Ranking antibody variants against a DUF4304 domain-containing protein

The target is a DUF4304 domain-containing protein from the Parcubacteria group: MTFRINNLNYNLTELVRRLGYRPIGYTPQNELNCVRPLGGDYPRFHIYLKEDPRIITFNIHLDQKKPSYEGTAAHAGDYESDAVKQEVEWLKKVIYESA

The starting binder is an antibody Fv: VH: QVQLVQSGAEVKKPGSSVKVSCKASGGSFDNSVFSWVRQAPGQGLEYLGWIIPMYGQTKYNEKFKGRVTITADKSTSTAYMELSSLRSEDTAVYYCAREIYPDDPSKPSEEYWGQGTMVTVSS VL: DVVMTQSPLSLPVTLGQPASISCRSSQSLVNIFGFSDLYWFQQRPGQSPRRLIYKASNRDSGVPDRFSGSGSGTDFTLKISRVEAEDVGVYYCMQMRHNPFTFGQGTKLEIK

The two are predicted to dock like this:
């Protein structure tokens, strides 16, 4: 699921940490890759942030289980469930309330 | 396709105001940022500010603080720039520009420019 | 404000020869991803500006591959590998890292 926020000159790593997400690296497409586990290591929310000068784009899904090897997580990801939709609405509220 | 059509040229007296329109057609208005840039005759480009219409958020160049107002009307797909307390140094071509952000994060934004609006300030 | 300094300001070039335009920023333009928020624009005579290069080195759609951008941080270059008659115009660099966004003075490219 994809949504956008205003880029109010955020420090993106500080922003995602305040949202309870842990940065785990950058993609080859230059996105900040972050996770938020829901109790154990899985399930976990997975977000990718792309920064443009005025817009930040979030792509979010839920990883249901540990991938069998690196590169398989996208096939097991959940992009459209009620859990993902609820997380998106929560992220929007927290980001706009803390601005 | 995507087009930006600006309002016509204007001649204004010092101390008055001007409001330039920029009508957008095509593309997603909600996924857009509108910018205003001016160019005095024989001079370079100067950034005035931008608006994100979906959020109503604006950012202005502090040089124009208190004189520039940027607005947008989603129902007519039109962005506006108003410059008040006009001076002769405000004589310029005023451009609107639009960036459309695709949902696919691997794709770049698409950038479009209006034809420009000449504003002449003379006594 | 971040000062963007272009060199040269006037660039006469023989058709088919290379051209190079320098842009220097008074502050670093690097974001946390290691990209520089530096953009190149072309303004042909009597026309609106057109973006050629985004994030220092990426060509926009429909921009000929003879245009290339390079550099990072504070020092940037736009190169045209083989100048054509349609390349006549003014070239601007712009930074979008620090508010307000600012342009270089422009480089006028002419065929000699």
């Amino acid at each position: 699921m994809t949504f956008r926020i205003n880029n109010l000159n955020y420090n993106l790593t500080e922003l995602v940490r305040r949202l309870g997400y842990r940065p785990i690296g950058y993609t080859p497409q230059n996105e900040l890759n972050c996770v938020r586990p829901l109790g154990g290591d899985y399930p976990r929310f997975h977000i990718y942030l792309k920064e443009d000068p005025r817009i930040i784009t979030f792509n979010i899904h839920l990883d249901q289980k540990k991938p069998s090897y690196e590169g398989t997580a996208a096939h097991a990801g959940d992009y459209e469930s009620d859990a993902v939709k609820q997380e998106v609405e929560w992220l929007k509220k927290v980001i706009y309330e803390s601005a | 396709q995507v087009q930006l059509v600006q309002s016509g040229a204007e001649v204004k007296k010092p101390g008055s105001s001007v409001k330039v329109s920029c009508k957008a057609s095509g593309g997603s208005f909600d996924n857009s940022v509108f910018s205003w840039v001016r160019q005095a005759p024989g001079q370079g480009l100067e950034y005035l500010g931008w608006i994100i219409p979906m959020y109503g958020q604006t950012k202005y160049n502090e040089k124009f603080k208190g004189r520039v107002t940027i607005t947008a009307d989603k129902s007519t797909s039109t962005a506006y720039m108003e410059l008040s307390s006009l001076r002769s140094e405000d004589t310029a071509v005023y451009y609107c520009a639009r960036e459309i952000y695709p949902d696919d994060p691997s794709k770049p934004s698409e950038e479009y420019w209006g034809q420009g609006t000449m504003v002449t300030v003379s006594s | 404000d971040v000062v963007m300094t272009q060199s040269p300001l006037s660039l006469p070039v023989t058709l088919g020869q290379p051209a190079s335009i320098s842009c220097r920023s008074s502050q670093s333009l690097v974001n946390i991803f290691g990209f520089s928020d530096l953009y190149w624009f072309q303004q042909r005579p009597g026309q609106s500006p057109r973006r050629l290069i985004y994030k220092a080195s990426n060509r926009d759609s429909g921009v000929p591959d003879r245009f290339s951008g390079s550099g990072s941080g504070t020092d940037f270059t736009l190169k045209i590998s083989r100048v054509e008659a349609e390349d006549v115009g003014v070239y601007y660099c712009m930074q979008m890292r620090h508010n307000p966004f600012t342009f270089g003075q422009g480089t006028k490219l002419e065929i000699k």

Each chain is numbered sequentially, with H: marking the heavy chain, L: the light chain and no prefix the target. All structures and outcomes here are computed, not measured, and real binding may differ.

Does H:Glu99Asp reduce the binder's affinity for the target? Result: Yes, predicted affinity decreases. H:Glu99, in CDR-H3, forms a salt bridge with target Arg54, while the variant has no reliably modelled binding mode. Aspartate keeps the charge but is one carbon shorter, so reach may matter here. The starting design remains the parent sequence.

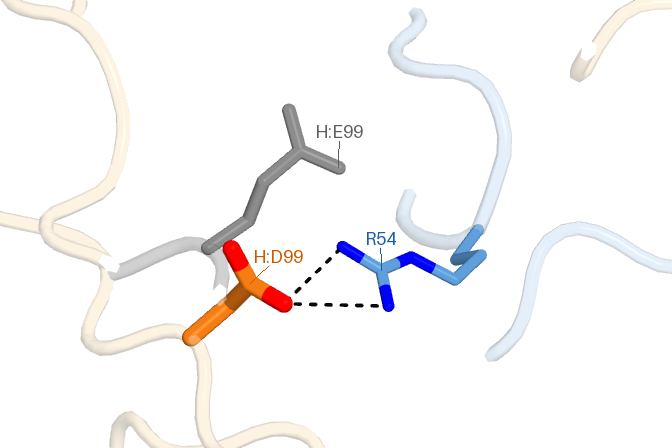
H:Glu99Asp beside Arg54, with the old side chain in gray, the new one in orange and the target in blue. Each close-up shows one of several predicted models, with close polar atoms joined by dashes; the text counts only contacts that most of the models share.

What effect does H:Ile52Val/H:Asp103Lys/L:Phe33Leu have on affinity? Result: No discernible effect is predicted. The smaller H:Val52 keeps target Asn6 and Ile55 but loses Arg54, and the charge reversal at H:103 removes a salt bridge to Arg4. In CDR-L1, L:Leu33 gains a backbone hydrogen bond to Asn30. Gains and losses may cancel, and the parent sequence is unchanged.

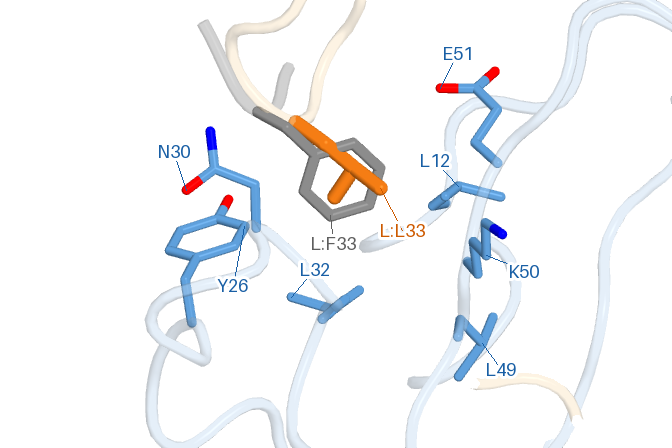
L:Phe33Leu among target residues including Leu12, Tyr26, Asn30 and Leu32.

Can L:Phe35Val be regarded as beneficial for engaging the target? Result: Yes, it is predicted to help. The CDR-L1 phenylalanine rests against target Asn30, which valine only grazes. Elsewhere, H:Tyr55 trades Ile5 for Lys92, and L:Phe33 loses Glu51. These contacts do not readily explain the gain, though a smaller side chain may let the loop settle more easily. The edit is carried forward.

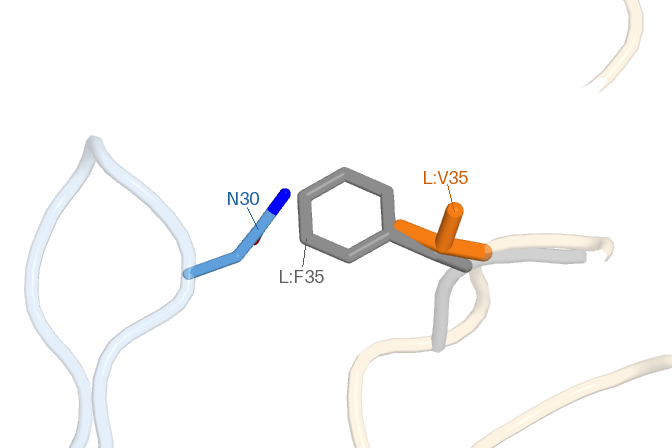
L:Phe35Val next to target Asn30.

Does L:Phe33Leu on its own weaken binding? Result: No, predicted affinity rises sharply. Leucine keeps the ring's hydrophobic partners, target Leu12, Tyr26 and Leu32, and replaces packing against Asn30 and Glu31 with a backbone hydrogen bond to Asn30. Heavy-chain contacts shift too, with H:Ile52 gaining Arg54. Leucine plausibly fits this patch better, and its benefit may have been masked earlier by the accompanying edits or by L:Phe35. It joins the parent sequence.

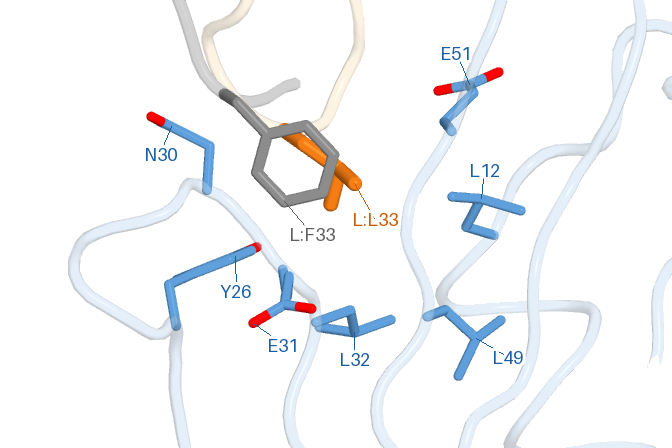
L:Phe33Leu with target residues including Leu12, Tyr26, Asn30, Glu31 and Leu32.

How does H:Ser35Thr/L:Asn31Asp/L:Met96Arg affect affinity? Result: Predicted affinity falls steeply. In the parent sequence, H:Ser35 hydrogen-bonds to target Arg54, L:Asn31 touches Glu51 and L:Met96 lies against Pro53. The variant cannot be placed on the target with confidence. An acid beside Glu51, a positive charge near Arg54 or an extra methyl at H:35 could each be responsible. None is kept.

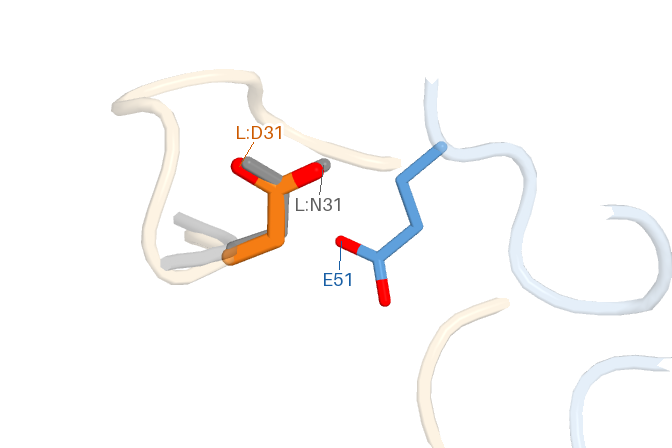
L:Asn31Asp beside target Glu51.

Is H:Gln57Ser/L:Leu33Phe/L:Val35Leu beneficial for binding? Result: No, it is predicted to be strongly detrimental. H:Ser57 keeps the hydrogen bond to target Asn6 but loses glutamine's packing, while L:Leu35 touches Asn30 as valine now does. L:Phe33 gives up the backbone hydrogen bond to Asn30. Since this reverses an edit that helps greatly by itself, it probably accounts for much of the loss. The parent sequence stands.

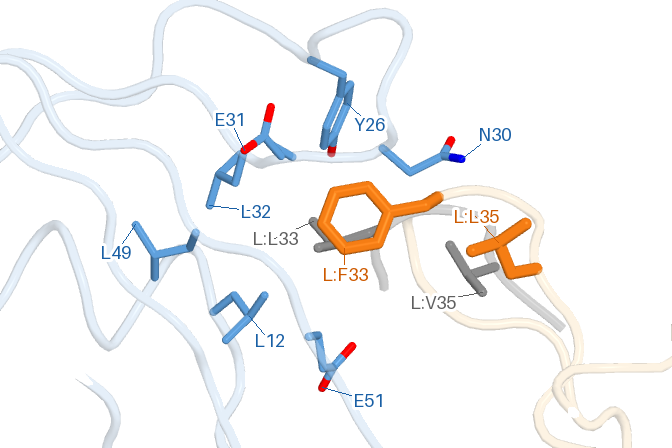
L:Leu33Phe/L:Val35Leu near target residues including Leu12, Tyr26, Asn30 and Leu32.

Does H:Val33Trp lower affinity? Result: Yes, a large decrease is predicted. H:Val33, in CDR-H1, sits against target Arg54 and Ile55. With tryptophan there, no dependable complex emerges. The indole is probably too bulky for a space that suits compact valine, and the edit is dropped.

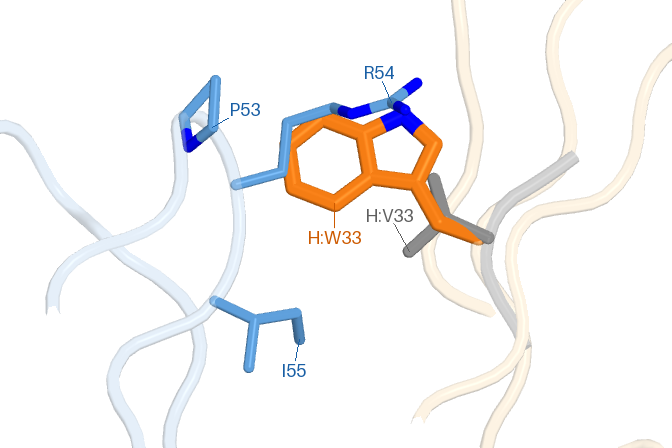
H:Val33Trp laid onto the parent sequence's pose, with target Pro53, Arg54 and Ile55.

What does H:Val33Tyr do to affinity? Result: Computed affinity drops sharply. Valine's packing against target Arg54 and Ile55 again gives way to an uncertain binding mode. Tyrosine is smaller than tryptophan and offers a hydroxyl, yet also fares badly, suggesting little room for an aromatic ring. Valine stays.

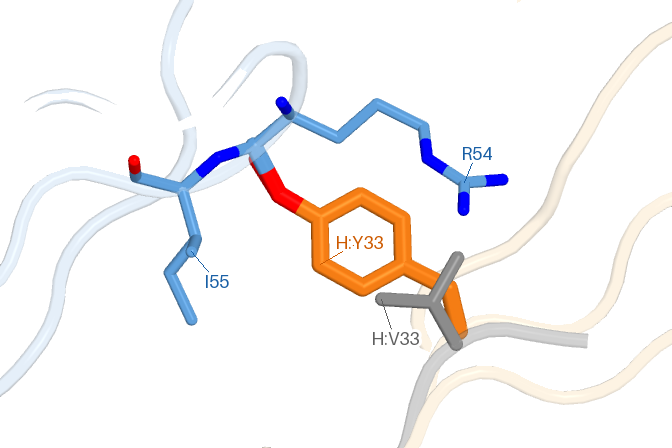
H:Val33Tyr beside target Arg54 and Ile55.

Does H:Tyr55Phe/H:Pro105Ser/L:Asp37Phe help the binder engage the target? Result: Yes, it is expected to be beneficial. L:Asp37 touches only target Pro53, whereas L:Phe37 spreads across Glu51, Asp52 and Pro53, adding packing and removing a negative charge beside an acidic stretch. H:Phe55 still rests on Ile5 and Asn6 but loses tyrosine's hydrogen bond to the Arg4 backbone. H:Ser105 keeps Thr2 and a backbone hydrogen bond to Lys50 while losing Asn59. The light-chain edit is an appealing explanation, but no variant isolates it. All three enter the parent sequence.

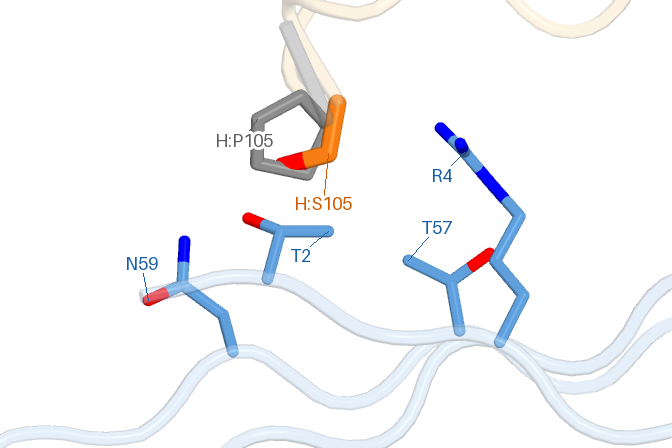
H:Pro105Ser with target Thr2, Arg4, Thr57 and Asn59.

Does H:Phe55Glu reduce affinity? Result: Yes, modelled affinity decreases. Glutamate at this CDR-H2 position keeps target Asn6 and adds a hydrogen bond to Tyr96, but loses Ile5, and nearby H:Ile52 loses Ile55. The polar contact apparently does not repay the lost hydrophobic packing, so phenylalanine is retained.

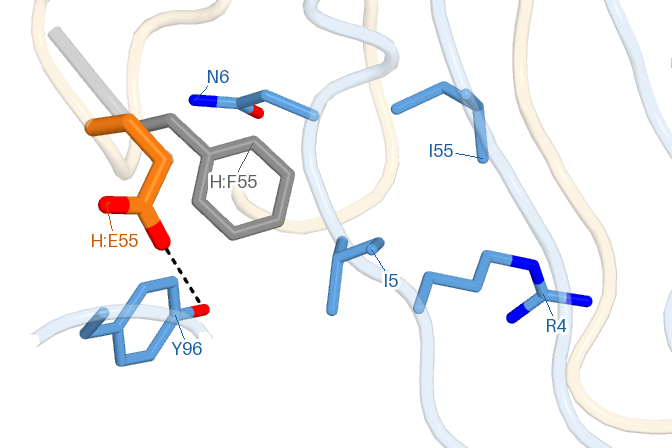
H:Phe55Glu among target Arg4, Ile5, Asn6, Ile55 and Tyr96.

How does affinity respond to H:Asn31Asp/L:Met96His/L:Phe101Gln? Result: It is predicted to decrease. Neither residue at H:31 makes a lasting target contact. In CDR-L3, L:His96 keeps Pro53 and adds Arg54, but L:Gln101 only brushes the arginine that phenylalanine lies against. H:Tyr47 also loses its hydrogen bond to Arg54. A disturbed pocket around that residue is a plausible cause, though the edits cannot be separated. None is carried forward.

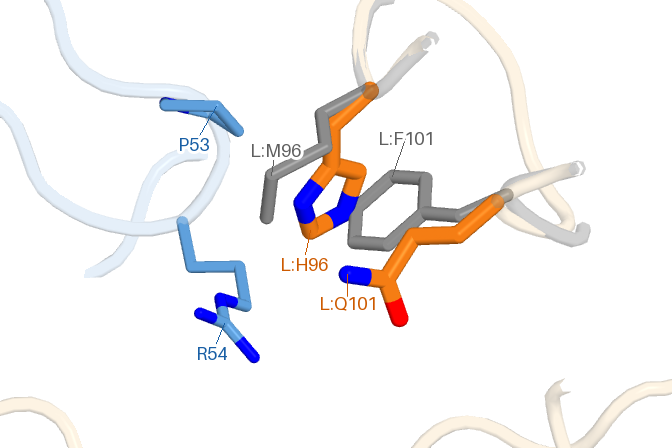
L:Met96His/L:Phe101Gln beside target Pro53 and Arg54.

Can H:Asn31Tyr be considered beneficial? Result: No, it is predicted to be inconsequential. Tyrosine reaches from CDR-H1 to target Arg4 and Ile55, where asparagine has no consistent partner. The added packing brings no evident benefit, perhaps because it lies at the edge of the interface. The parent sequence keeps asparagine.

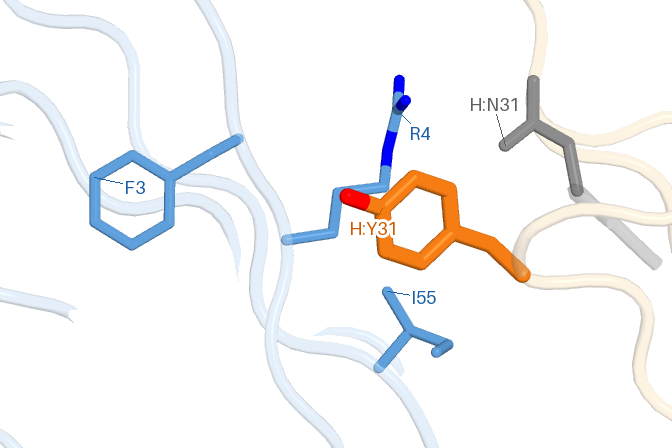
H:Asn31Tyr near target Phe3, Arg4 and Ile55.

Does H:Ser35Ile weaken binding? Result: Yes, predicted affinity falls by a wide margin. Isoleucine cannot replace serine's hydrogen bond to target Arg54 and scarcely meets that residue. The hydrogen bonds from H:Tyr47 to Arg54 and from H:Gln57 to Asn6 disappear as well. The site seems to need a small polar side chain, consistent with the poor showing of the variant containing H:Thr35. Serine stays.

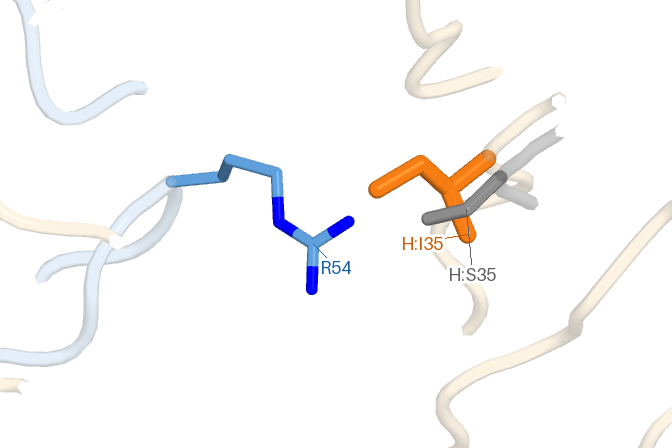
H:Ser35Ile next to target Arg54.

What is the effect of H:Tyr101Phe/L:Asn31Ser/L:Leu33Tyr? Result: Affinity is expected to decrease. H:Phe101 preserves packing against target Arg4, Asp52 and Ile55, and L:Ser31 preserves a hydrogen bond to Glu51. L:Tyr33 gains hydrogen bonds to the backbone of Leu12 and Thr13 but loses the backbone bond to Asn30. This fits the preference for leucine over a ring at L:33, although the other edits may contribute. The variant is set aside.

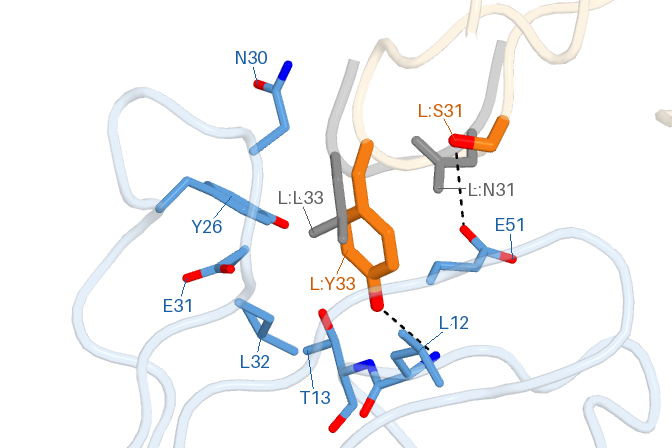
L:Leu33Tyr/L:Asn31Ser with target residues including Leu12, Thr13, Asn30 and Glu51.

Is L:Gly34His beneficial for engaging the target? Result: No, it makes little predicted difference. Glycine and histidine alike only skim target Asn30, so the added side chain appears to find no useful partner. The parent sequence keeps glycine.

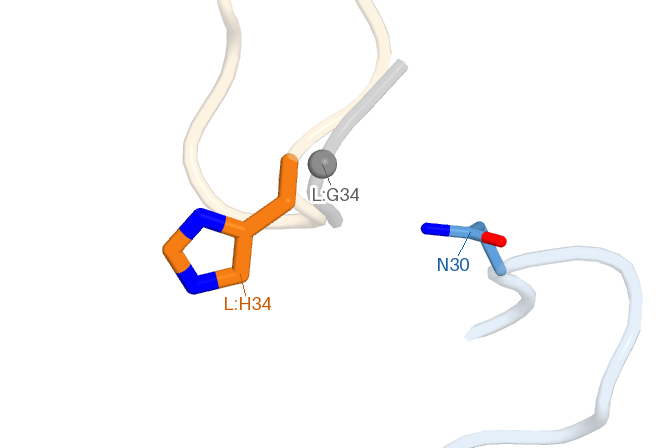
L:Gly34His beside target Asn30.

The best design overall carries H:Tyr55Phe/H:Pro105Ser/L:Phe33Leu/L:Phe35Val/L:Asp37Phe, ranks far above the start and has a confidently predicted interface: VH: QVQLVQSGAEVKKPGSSVKVSCKASGGSFDNSVFSWVRQAPGQGLEYLGWIIPMFGQTKYNEKFKGRVTITADKSTSTAYMELSSLRSEDTAVYYCAREIYPDDSSKPSEEYWGQGTMVTVSS VL: DVVMTQSPLSLPVTLGQPASISCRSSQSLVNILGVSFLYWFQQRPGQSPRRLIYKASNRDSGVPDRFSGSGSGTDFTLKISRVEAEDVGVYYCMQMRHNPFTFGQGTKLEIK

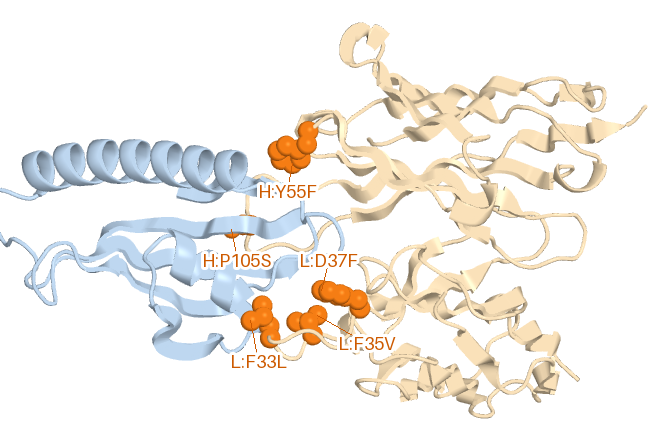
The final complex, with the target in pale blue, the binder in pale orange and side chains that differ from the start as orange spheres.

Above all, the predictions favor a closely fitted pocket for target Arg54. H:Glu99 supplies a long acidic side chain, H:Ser35 and H:Tyr47 supply hydrogen bonds, and compact H:Val33 forms the walls with H:Trp50, H:Ile52 and L:Phe101.

Around that pocket, they favor leucine at L:33 against target Leu12, Tyr26 and Leu32, with a backbone hydrogen bond to Asn30, and valine over phenylalanine at L:35. The best design also places aromatic rings at H:55 against Ile5 and Asn6, at H:101 against Arg4, Asp52 and Ile55, and at L:37 along Glu51 to Pro53, though the last is tested only in combination. H:Gln57 and L:Lys55 provide polar partners for Asn6 and Asp52, respectively.

The predictions disfavor aromatic rings at H:33 or L:33, a shorter acid at H:99, hydrophobic bulk at H:35 and glutamate at H:55. Larger side chains at H:31 and L:34 bring no evident gain, so fit at the central positions appears to matter more to this target than added surface.